Mutating an antibody Fv against microsporidian ribosomal protein L31e

A phenylalanine on a helix of the target, ribosomal protein L31e from Microsporidia, was where the heavy and light chains of this antibody Fv converged. Around it lay arginines, lysines and a loop tryptophan. All structures and binding outcomes here were computed from modeled complexes, not measured.

Target sequence: MTIIKDYKPLELTLNIRKLTKNDSWRWKTRQAMKRIKKFVLKYYKTEADVVISPELNKEMFKHGMKNPPSKVRVRIEPTVSAKDANRRVFRLSHVVVGSFKGLATEAVVE

Starting Fv: VH: EVKLHQSGAELVNPGASVKISCKAPGYLSTYPEMEWVKQRPGHGLEWIGEIDLKDGDTNYNEKFKDKATFTADTSSNTAYMQLSSLTSDDSAVYYCAKIFWLYWGQGTTVTVSS VL: DIELTQSPSSMYASLGERVTITCKASQDDLSLFNWFQQKPGKSPKTLIYHDEYLADGVPSRFSGSGSGQDYSLIISSLEFEDMGIYYCLQQGMDIDTFGGGTKLELK

Structure prediction before any mutation:
Amino acid sequence: MTIIKDYKPLELTLNIRKLTKNDSWRWKTRQAMKRIKKFVLKYYKTEADVVISPELNKEMFKHGMKNPPSKVRVRIEPTVSAKDANRRVFRLSHVVVGSFKGLATEAVVE
Amino acid sequence: EVKLHQSGAELVNPGASVKISCKAPGYLSTYPEMEWVKQRPGHGLEWIGEIDLKDGDTNYNEKFKDKATFTADTSSNTAYMQLSSLTSDDSAVYYCAKIFWLYWGQGTTVTVSS
Amino acid sequence: DIELTQSPSSMYASLGERVTITCKASQDDLSLFNWFQQKPGKSPKTLIYHDEYLADGVPSRFSGSGSGQDYSLIISSLEFEDMGIYYCLQQGMDIDTFGGGTKLELK
Repeated sequence: MTIIKDYKPLELTLNIRKLTKNDSWRWKTRQAMKRIKKFVLKYYKTEADVVISPELNKEMFKHGMKNPPSKVRVRIEPTVSAKDANRRVFRLSHVVVGSFKGLATEAVVE
Repeated sequence: EVKLHQSGAELVNPGASVKISCKAPGYLSTYPEMEWVKQRPGHGLEWIGEIDLKDGDTNYNEKFKDKATFTADTSSNTAYMQLSSLTSDDSAVYYCAKIFWLYWGQGTTVTVSS
Repeated sequence: DIELTQSPSSMYASLGERVTITCKASQDDLSLFNWFQQKPGKSPKTLIYHDEYLADGVPSRFSGSGSGQDYSLIISSLEFEDMGIYYCLQQGMDIDTFGGGTKLELK
């Protein structure tokens, strides 16, 4: 049984400080990665794999396990598994910005 | 390839102490954690612990907490590991590593003579 | 105690063969997994970091997969230069734990 819902690709700013405010300081960045994945699945209200790009992973960890960035701009690209076209995958990539001021969640225009 | 630079080989007597250094390049300083690893001949890798070079916070493997002591010099981006009360079981190659284990030192061989 | 069981402890394989090395952790608690290759007399070299990311300069025939407590390193087509000892590492909440190693030799 397969139902593939057509989700919109999005660009949004994640407030990492808010996502991790109750998390252990010692492993805050690792916890942030888990919180990001959970946020995406909650946002789209589905069960799926969430794949964080290598570039986003490096950006999140660039200041160690204790000091994630307070905010990060990401693009979420809904796709399907190369192995199983019935299996949803959300791919997150890093969007480099000079300022987070005034940035809102936006549908990606293709 | 960027490498961490460790101090040279040590030949020491039982019961003595030794201090090993590991220097990271400056651009790696934004990731403050440094890892320490032991490898005895014919044995695998063992994690000794880690130190945060910015604030001095340490986390030791319980097996090594009475053997190893970590310190750091933040201004030179250098970590130190002191091994105390040396025995033949401490004869090993010791490594440092940084940046989610992507960068390794060349290793420091410690030989405890009798 | 956190235990990390790496299998097999040694193996022989032919050039071009698909090789799979596995690690099973005793706990799944916010862990990240890394895979290393070590040649005789050399420092370990990172192949895979944080479960699935290929380290820079590592050939694409290497991949990492897994979730929860079960993780694998896969070499899609074995080459002569892939001989050596392979280690997994579980970065746990409190301590990091290495697997026991897998010696990979050509037939």

Numbering runs sequentially along each chain, not by an antibody scheme. Binder residues are marked heavy or light, and unmarked residues are the target's. Each variant was made from the template, meaning the best design up to that point.

1. Light L32I/D56Y changed a CDR-L1 leucine lying against the target's Arg30 and Phe61, and a CDR-L2 aspartate salt-bridged to Lys58. The prediction placed the variant far below the template. No reliable pose emerged. Tyrosine cannot replace the charge, and isoleucine branches closer to the backbone than leucine, so either mutation could have hurt.

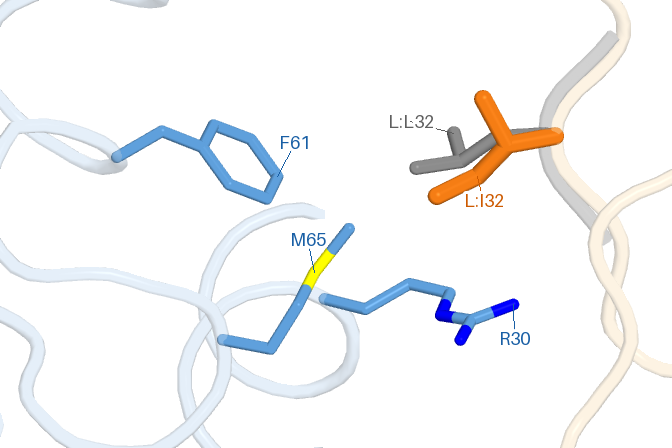
Light L32I laid onto the template's pose near Arg30, Phe61 and Met65, with the old side chain gray, the new one orange and target residues blue. Here and below, any dashes link polar atoms that lie close in one sampled model; the text follows the consensus of the predictions, so the two can differ.

2. Heavy Y31L/light G92H replaced a CDR-H1 tyrosine resting on Gly64 and a CDR-L3 glycine whose backbone hydrogen-bonded to Arg30. In predicted binding, this was a large step backward from the template. The Fv could not be placed with confidence. Histidine may have crowded the loop beside Arg30, while leucine may have covered Gly64 less well than a flat ring.

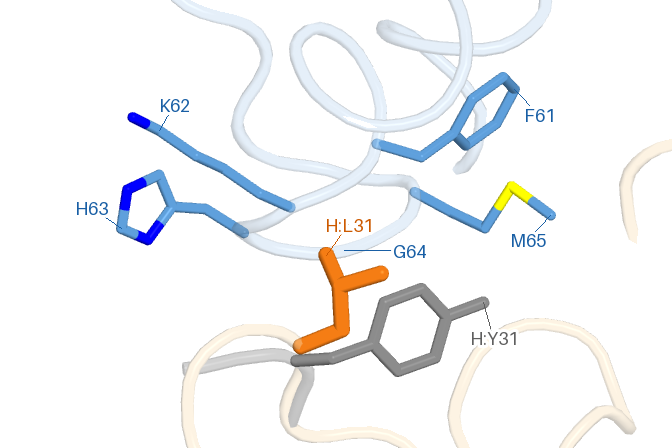
Heavy Y31L laid onto the template's pose, beside target residues Phe61 through Met65.

3. Light L30Y/Y49H altered a CDR-L1 leucine that touched Arg30, Gln31 and Lys34 and hydrogen-bonded to Arg30 through its backbone, plus a framework tyrosine that grazed Pro54, Asn57 and Lys58. The computed effect on binding was strongly unfavorable. The pose was uncertain, but a rigid ring at light position 30 possibly fitted poorly against the helix.

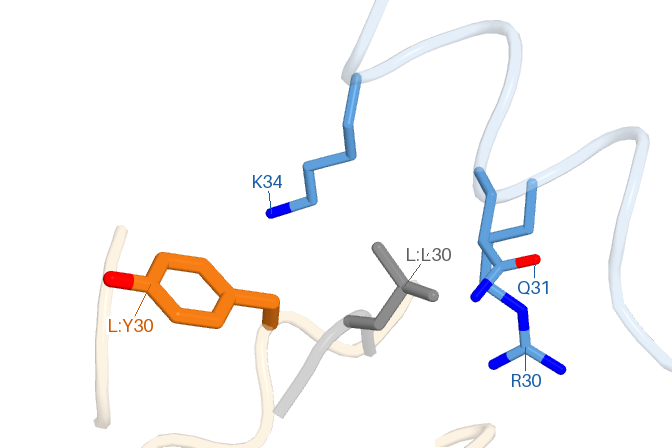
Light L30Y overlaid on the template's pose, with Arg30, Gln31 and Lys34.

4. Heavy T30Y/light L32I changed a CDR-H1 threonine that hydrogen-bonded to the Lys62 backbone and touched His63, along with the leucine on Arg30 and Phe61. Per the model, the pair lowered affinity sharply. No dependable contacts could be read. A second loss with L32I cast suspicion on it, although swapping a small hydrogen-bonding threonine for tyrosine could also have been costly.

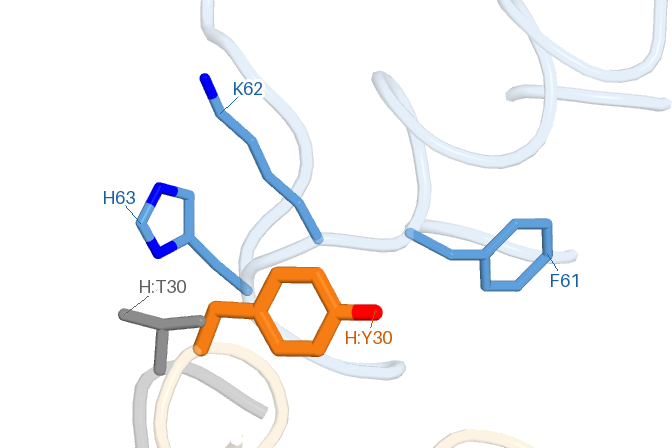
Heavy T30Y set onto the template's pose, near Phe61, Lys62 and His63.

5. Heavy D52Q/light H50F replaced a CDR-H2 aspartate paired with Lys66 and a CDR-L2 histidine that hydrogen-bonded to Asn57 while leaning on Phe61. Predicted affinity fell far below the template's. The complex had no trustworthy arrangement. Glutamine lacks the charge and phenylalanine lacks the ring nitrogens, so polar contacts probably suffered at both sites.

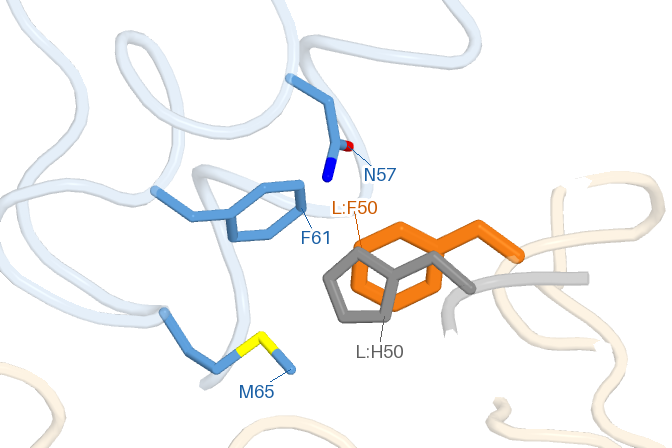
Light H50F with the target's Asn57, Phe61 and Met65.

6. Heavy F100P/light Y53R involved the CDR-H3 phenylalanine on Phe61 and a CDR-L2 tyrosine that lay across Ile52, Ser53, Pro54 and Asn57, hydrogen-bonding to the Ile52 backbone. Modeled binding was greatly diminished. No clear pose remained. Both aromatic rings were gone, and proline may also have distorted the short CDR-H3.

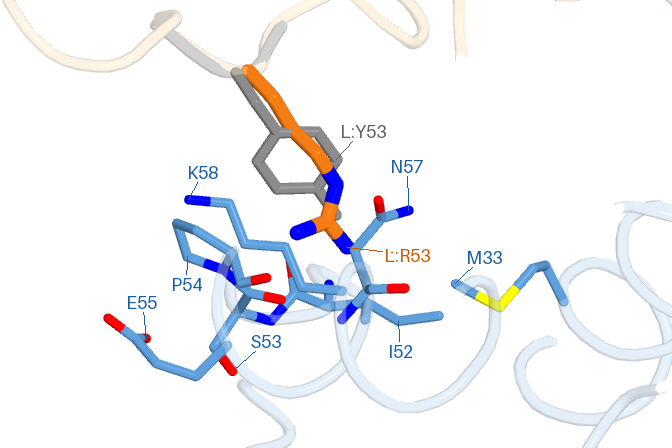
Light Y53R laid onto the template's pose, with Ile52, Pro54, Asn57 and Lys58 among the target residues.

7. Heavy F100L/light H50Y changed the phenylalanine and histidine that shared Phe61, the histidine also bonding to Asn57. The calculation put this variant well beneath the template. Its placement was unreliable. The swaps look mild, but leucine gives up ring-to-ring contact, and tyrosine may have been too long to reproduce the bond to Asn57.

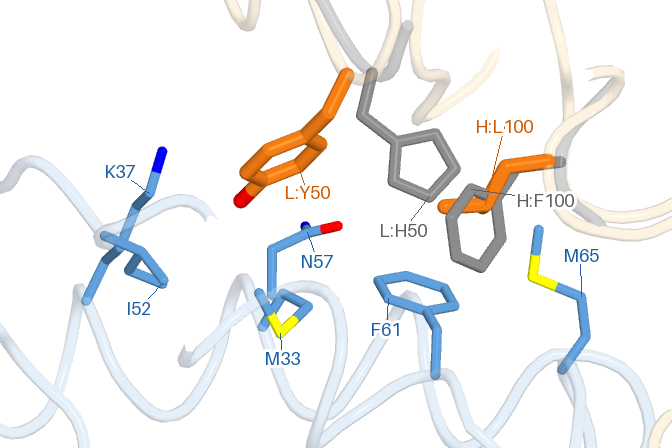
Light H50Y and heavy F100L overlaid on the template's pose, near Ile52, Asn57, Phe61 and Met65.

8. Heavy F100M/light Y53R again replaced the ring on Phe61 and the tyrosine covering Ile52 to Pro54 and Asn57. For predicted binding, it was a major setback. The pose stayed unresolved even with a flexible methionine in place of proline. That pointed to the shared Y53R, to a need for the ring at heavy position 100, or to both.

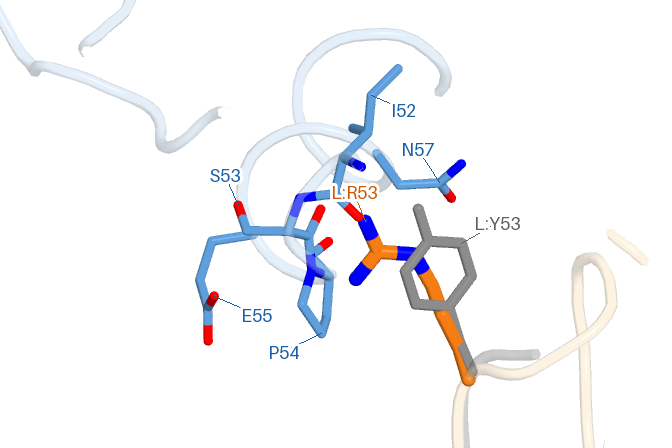
Light Y53R set onto the template's pose, beside Ile52 through Glu55 and Asn57.

9. Light H50N/M93H changed the histidine on Asn57 and Phe61, and a CDR-L3 methionine that lay against Trp27 and hydrogen-bonded to it through its backbone. The predicted effect was unfavorable. No convincing pose was found. Asparagine can still hydrogen-bond but offers Phe61 little surface, which may have mattered, though the part played by M93H could not be separated.

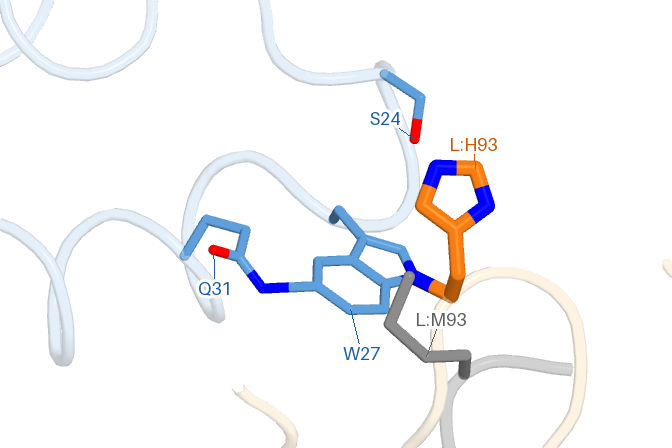
Light M93H with the target's Ser24, Trp27 and Gln31.

10. Light Q91M/M93R changed a CDR-L3 glutamine whose backbone bonded to Arg30, and the same methionine on Trp27. Per the model, the pair probably boosted affinity, and it became the template. Light Met91 kept the bond to Arg30, while light Arg93 still lay on Trp27 but directed its backbone bond to Arg26. Light Asp96 gained a salt bridge to Arg26, and heavy Asp57 switched from Arg26 to Lys66. Arginine stacks well on tryptophan, which may have helped, as may the rearranged salt bridges, but neither mutation was tried alone.

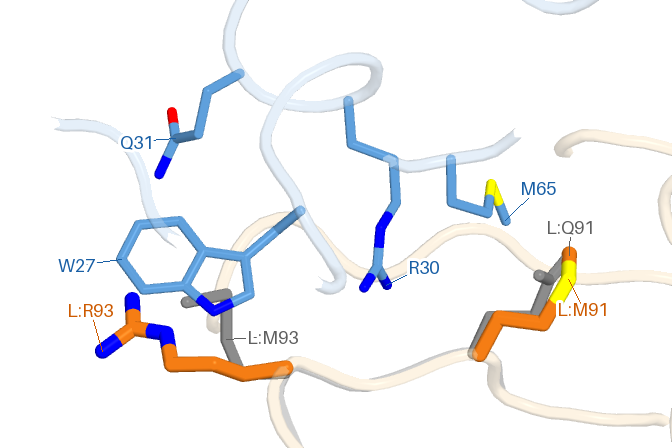
Light Q91M/M93R with Trp27, Arg30, Gln31 and Met65.

11. Heavy N59Q/light D96Y replaced a CDR-H2 asparagine, now touching Trp25, and the CDR-L3 aspartate newly paired with Arg26. Predicted affinity went up, and both mutations were carried forward with light Q91M/M93R. Heavy Gln59 lay against Arg26, and light Tyr96 only brushed Arg30 and Met65. Heavy Asp57 regained Arg26, heavy Phe100 reached Lys58, and light Leu32 reached Met65. In exchange, Arg26 lost its bonds to heavy Glu50 and light Arg93, and heavy Thr30 lost its bond to Lys62. The benefit may have come from the interface settling differently, since the tyrosine itself touched so little.

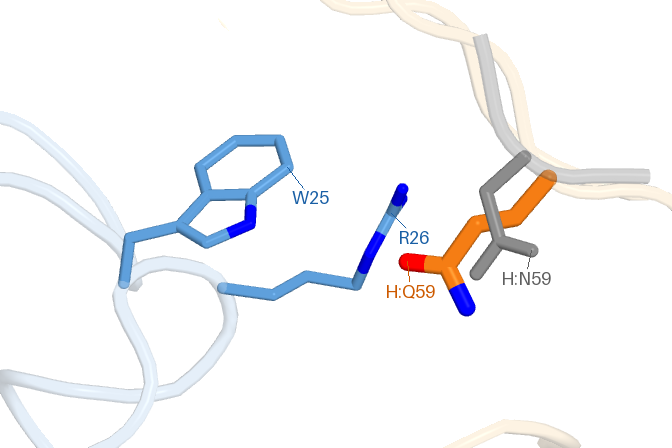
Heavy N59Q beside the target's Trp25 and Arg26.

12. Heavy F100L/light Y53L put leucines in place of the ring on Lys58 and Phe61 and the tyrosine anchored to the Ile52 backbone. Computed binding was much weaker than the template's. Heavy Leu100 touched Phe61 and Met65, while light Leu53 kept only Pro54 and Asn57. Heavy Tyr31 left Gly64, light Leu30 lost its packing against Trp27 and Arg30, and light Arg18 came near the like-charged Lys83. New contacts to Met33 and Lys34 evidently did not compensate, suggesting that one or both rings helped seat the whole Fv.

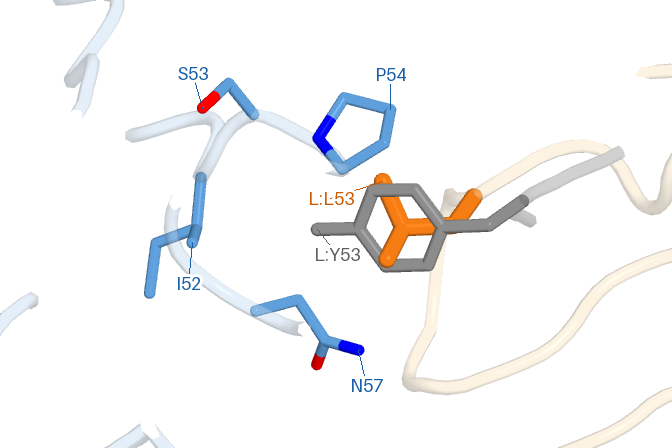
Light Y53L with Ile52, Ser53, Pro54 and Asn57.

13. Heavy D52M/light L32M changed the aspartate on Lys66 and the leucine against Arg30, Phe61 and Met65. The prediction ranked it far below the template. Light Met32 kept the same partners, but heavy Met52 hardly reached Lys66, and heavy Asp55 and heavy Asp57 lost their salt bridges too. Disruption of this acidic cluster seemed the likelier cause, consistent with the earlier loss involving D52Q.

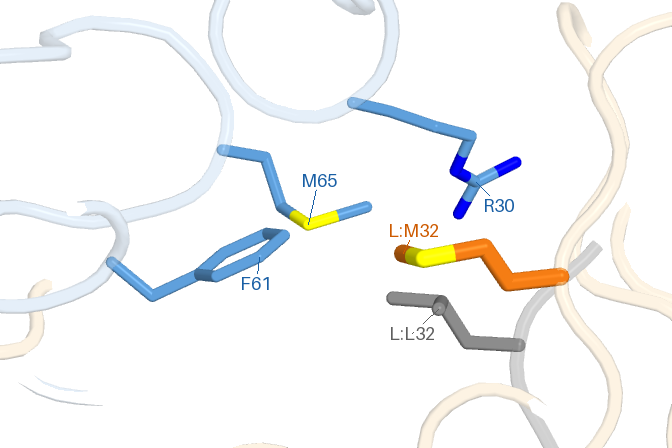
Light L32M among Arg30, Phe61 and Met65.

14. Heavy E33Y/light R93I replaced a CDR-H1 glutamate, which lay along Gly64 and Met65 and hydrogen-bonded to the Met65 backbone, and the arginine on Trp27. In modeled binding, this was a long step backward. The Fv took a different pose, with heavy Tyr33 on Lys42 and light Ile93 on Phe39, Lys42 and Tyr43. Changing contacts to both target loops at once probably left too little to hold the original site.

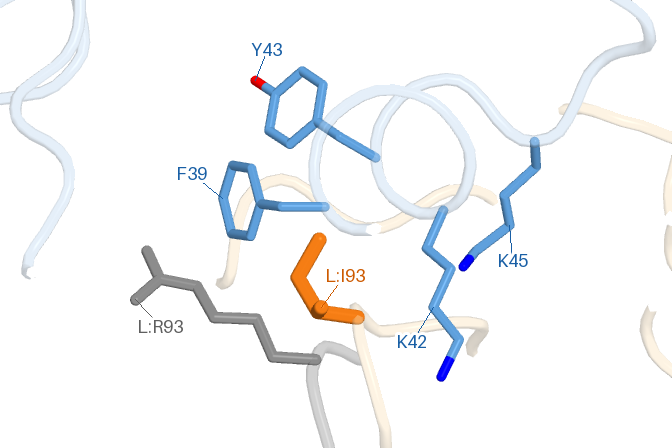
Light R93I with Phe39, Lys42, Tyr43 and Lys45, the template laid onto the variant's pose.

15. Light R93Q/D94G changed that arginine and the adjacent CDR-L3 aspartate, which only skimmed Trp27. The expected effect on binding was strongly unfavorable. Contacts at both positions looked much as before, but light Leu30 lost its packing against Trp27, Arg30 and Gln31, while heavy Thr30 and heavy Tyr31 gained bonds to the Lys62 backbone. Losing the cation beside tryptophan, or loosening the loop with glycine, may have tilted the Fv.

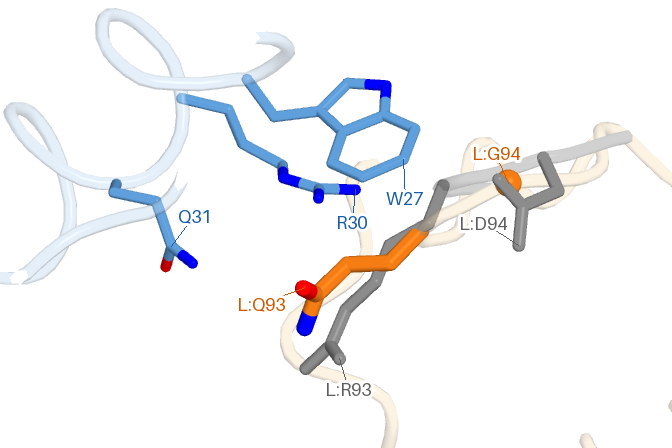
Light R93Q/D94G near Trp27, Arg30 and Gln31.

16. Heavy D57I/light D56Y removed the CDR-H2 aspartate bridging Arg26 and Lys66 and the CDR-L2 aspartate on Lys58. According to the model, this probably lowered affinity. Heavy Ile57 found Trp25, light Tyr56 made no lasting contact, and light Tyr53 stopped packing against Ile52. The new hydrophobic contact apparently did not repay the lost salt bridges on so basic a surface.

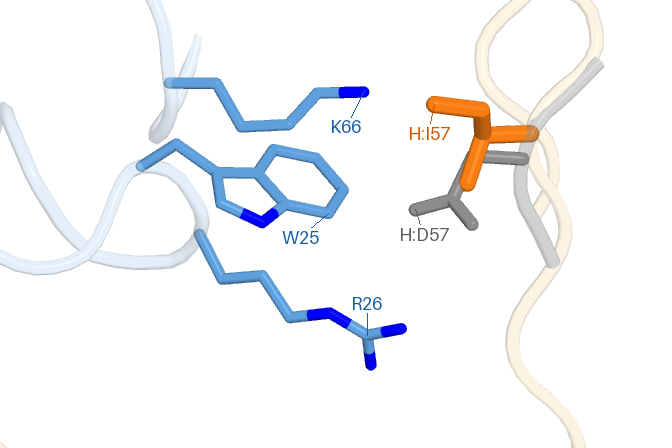
Heavy D57I with Trp25, Arg26 and Lys66.

17. Heavy T30W/light Y49D changed two peripheral residues, the threonine now just grazing Lys62 and His63 and the framework tyrosine skirting Pro54, Asn57 and Lys58. Predicted affinity dropped steeply. No credible pose was obtained, and such faint original contacts did not explain the loss. Tryptophan may have been too bulky, or the tyrosine may have supported CDR-L2.

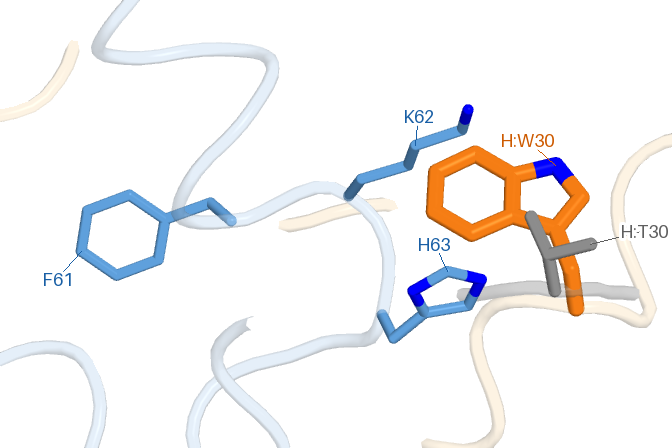
Heavy T30W beside Phe61, Lys62 and His63.

The best design was variant 11, carrying heavy N59Q and light Q91M/M93R/D96Y. It was predicted to bind far better than the starting Fv, and its interface was modeled with confidence.

Final Fv: VH: EVKLHQSGAELVNPGASVKISCKAPGYLSTYPEMEWVKQRPGHGLEWIGEIDLKDGDTQYNEKFKDKATFTADTSSNTAYMQLSSLTSDDSAVYYCAKIFWLYWGQGTTVTVSS VL: DIELTQSPSSMYASLGERVTITCKASQDDLSLFNWFQQKPGKSPKTLIYHDEYLADGVPSRFSGSGSGQDYSLIISSLEFEDMGIYYCLQMGRDIYTFGGGTKLELK

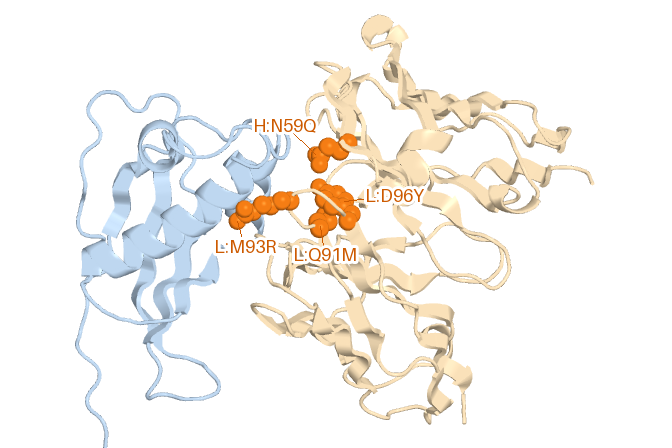
The whole final complex, with the target pale blue, the binder pale orange and side chains that differ from the start as orange spheres.

Overall, the predictions favored acids facing the target's basic residues: heavy Asp52, Asp55 and Asp57 around Lys66, with heavy Asp57 also reaching Arg26, and light Asp56 at Lys58. Around Phe61 they favored the rings of heavy Phe100 and light His50 together with light Leu32. Light Tyr53 and heavy Glu33 supplied hydrogen bonds to the target's backbone, heavy Tyr31 covered Gly64, and light Leu30 and the backbone of light positions 91 and 92 held Arg30.

The predicted gains came in pairs: light Met91 with light Arg93 against Trp27, then light Tyr96 with heavy Gln59 against Arg26. Since every variant changed two positions, preferences at any single one remain inferences. With that caveat, the predictions argued against neutralizing the CDR-H2 aspartates, trading interface rings for aliphatic or charged side chains, reshaping the CDR-L1 leucines, and adding bulk at light Gly92 or heavy Thr30.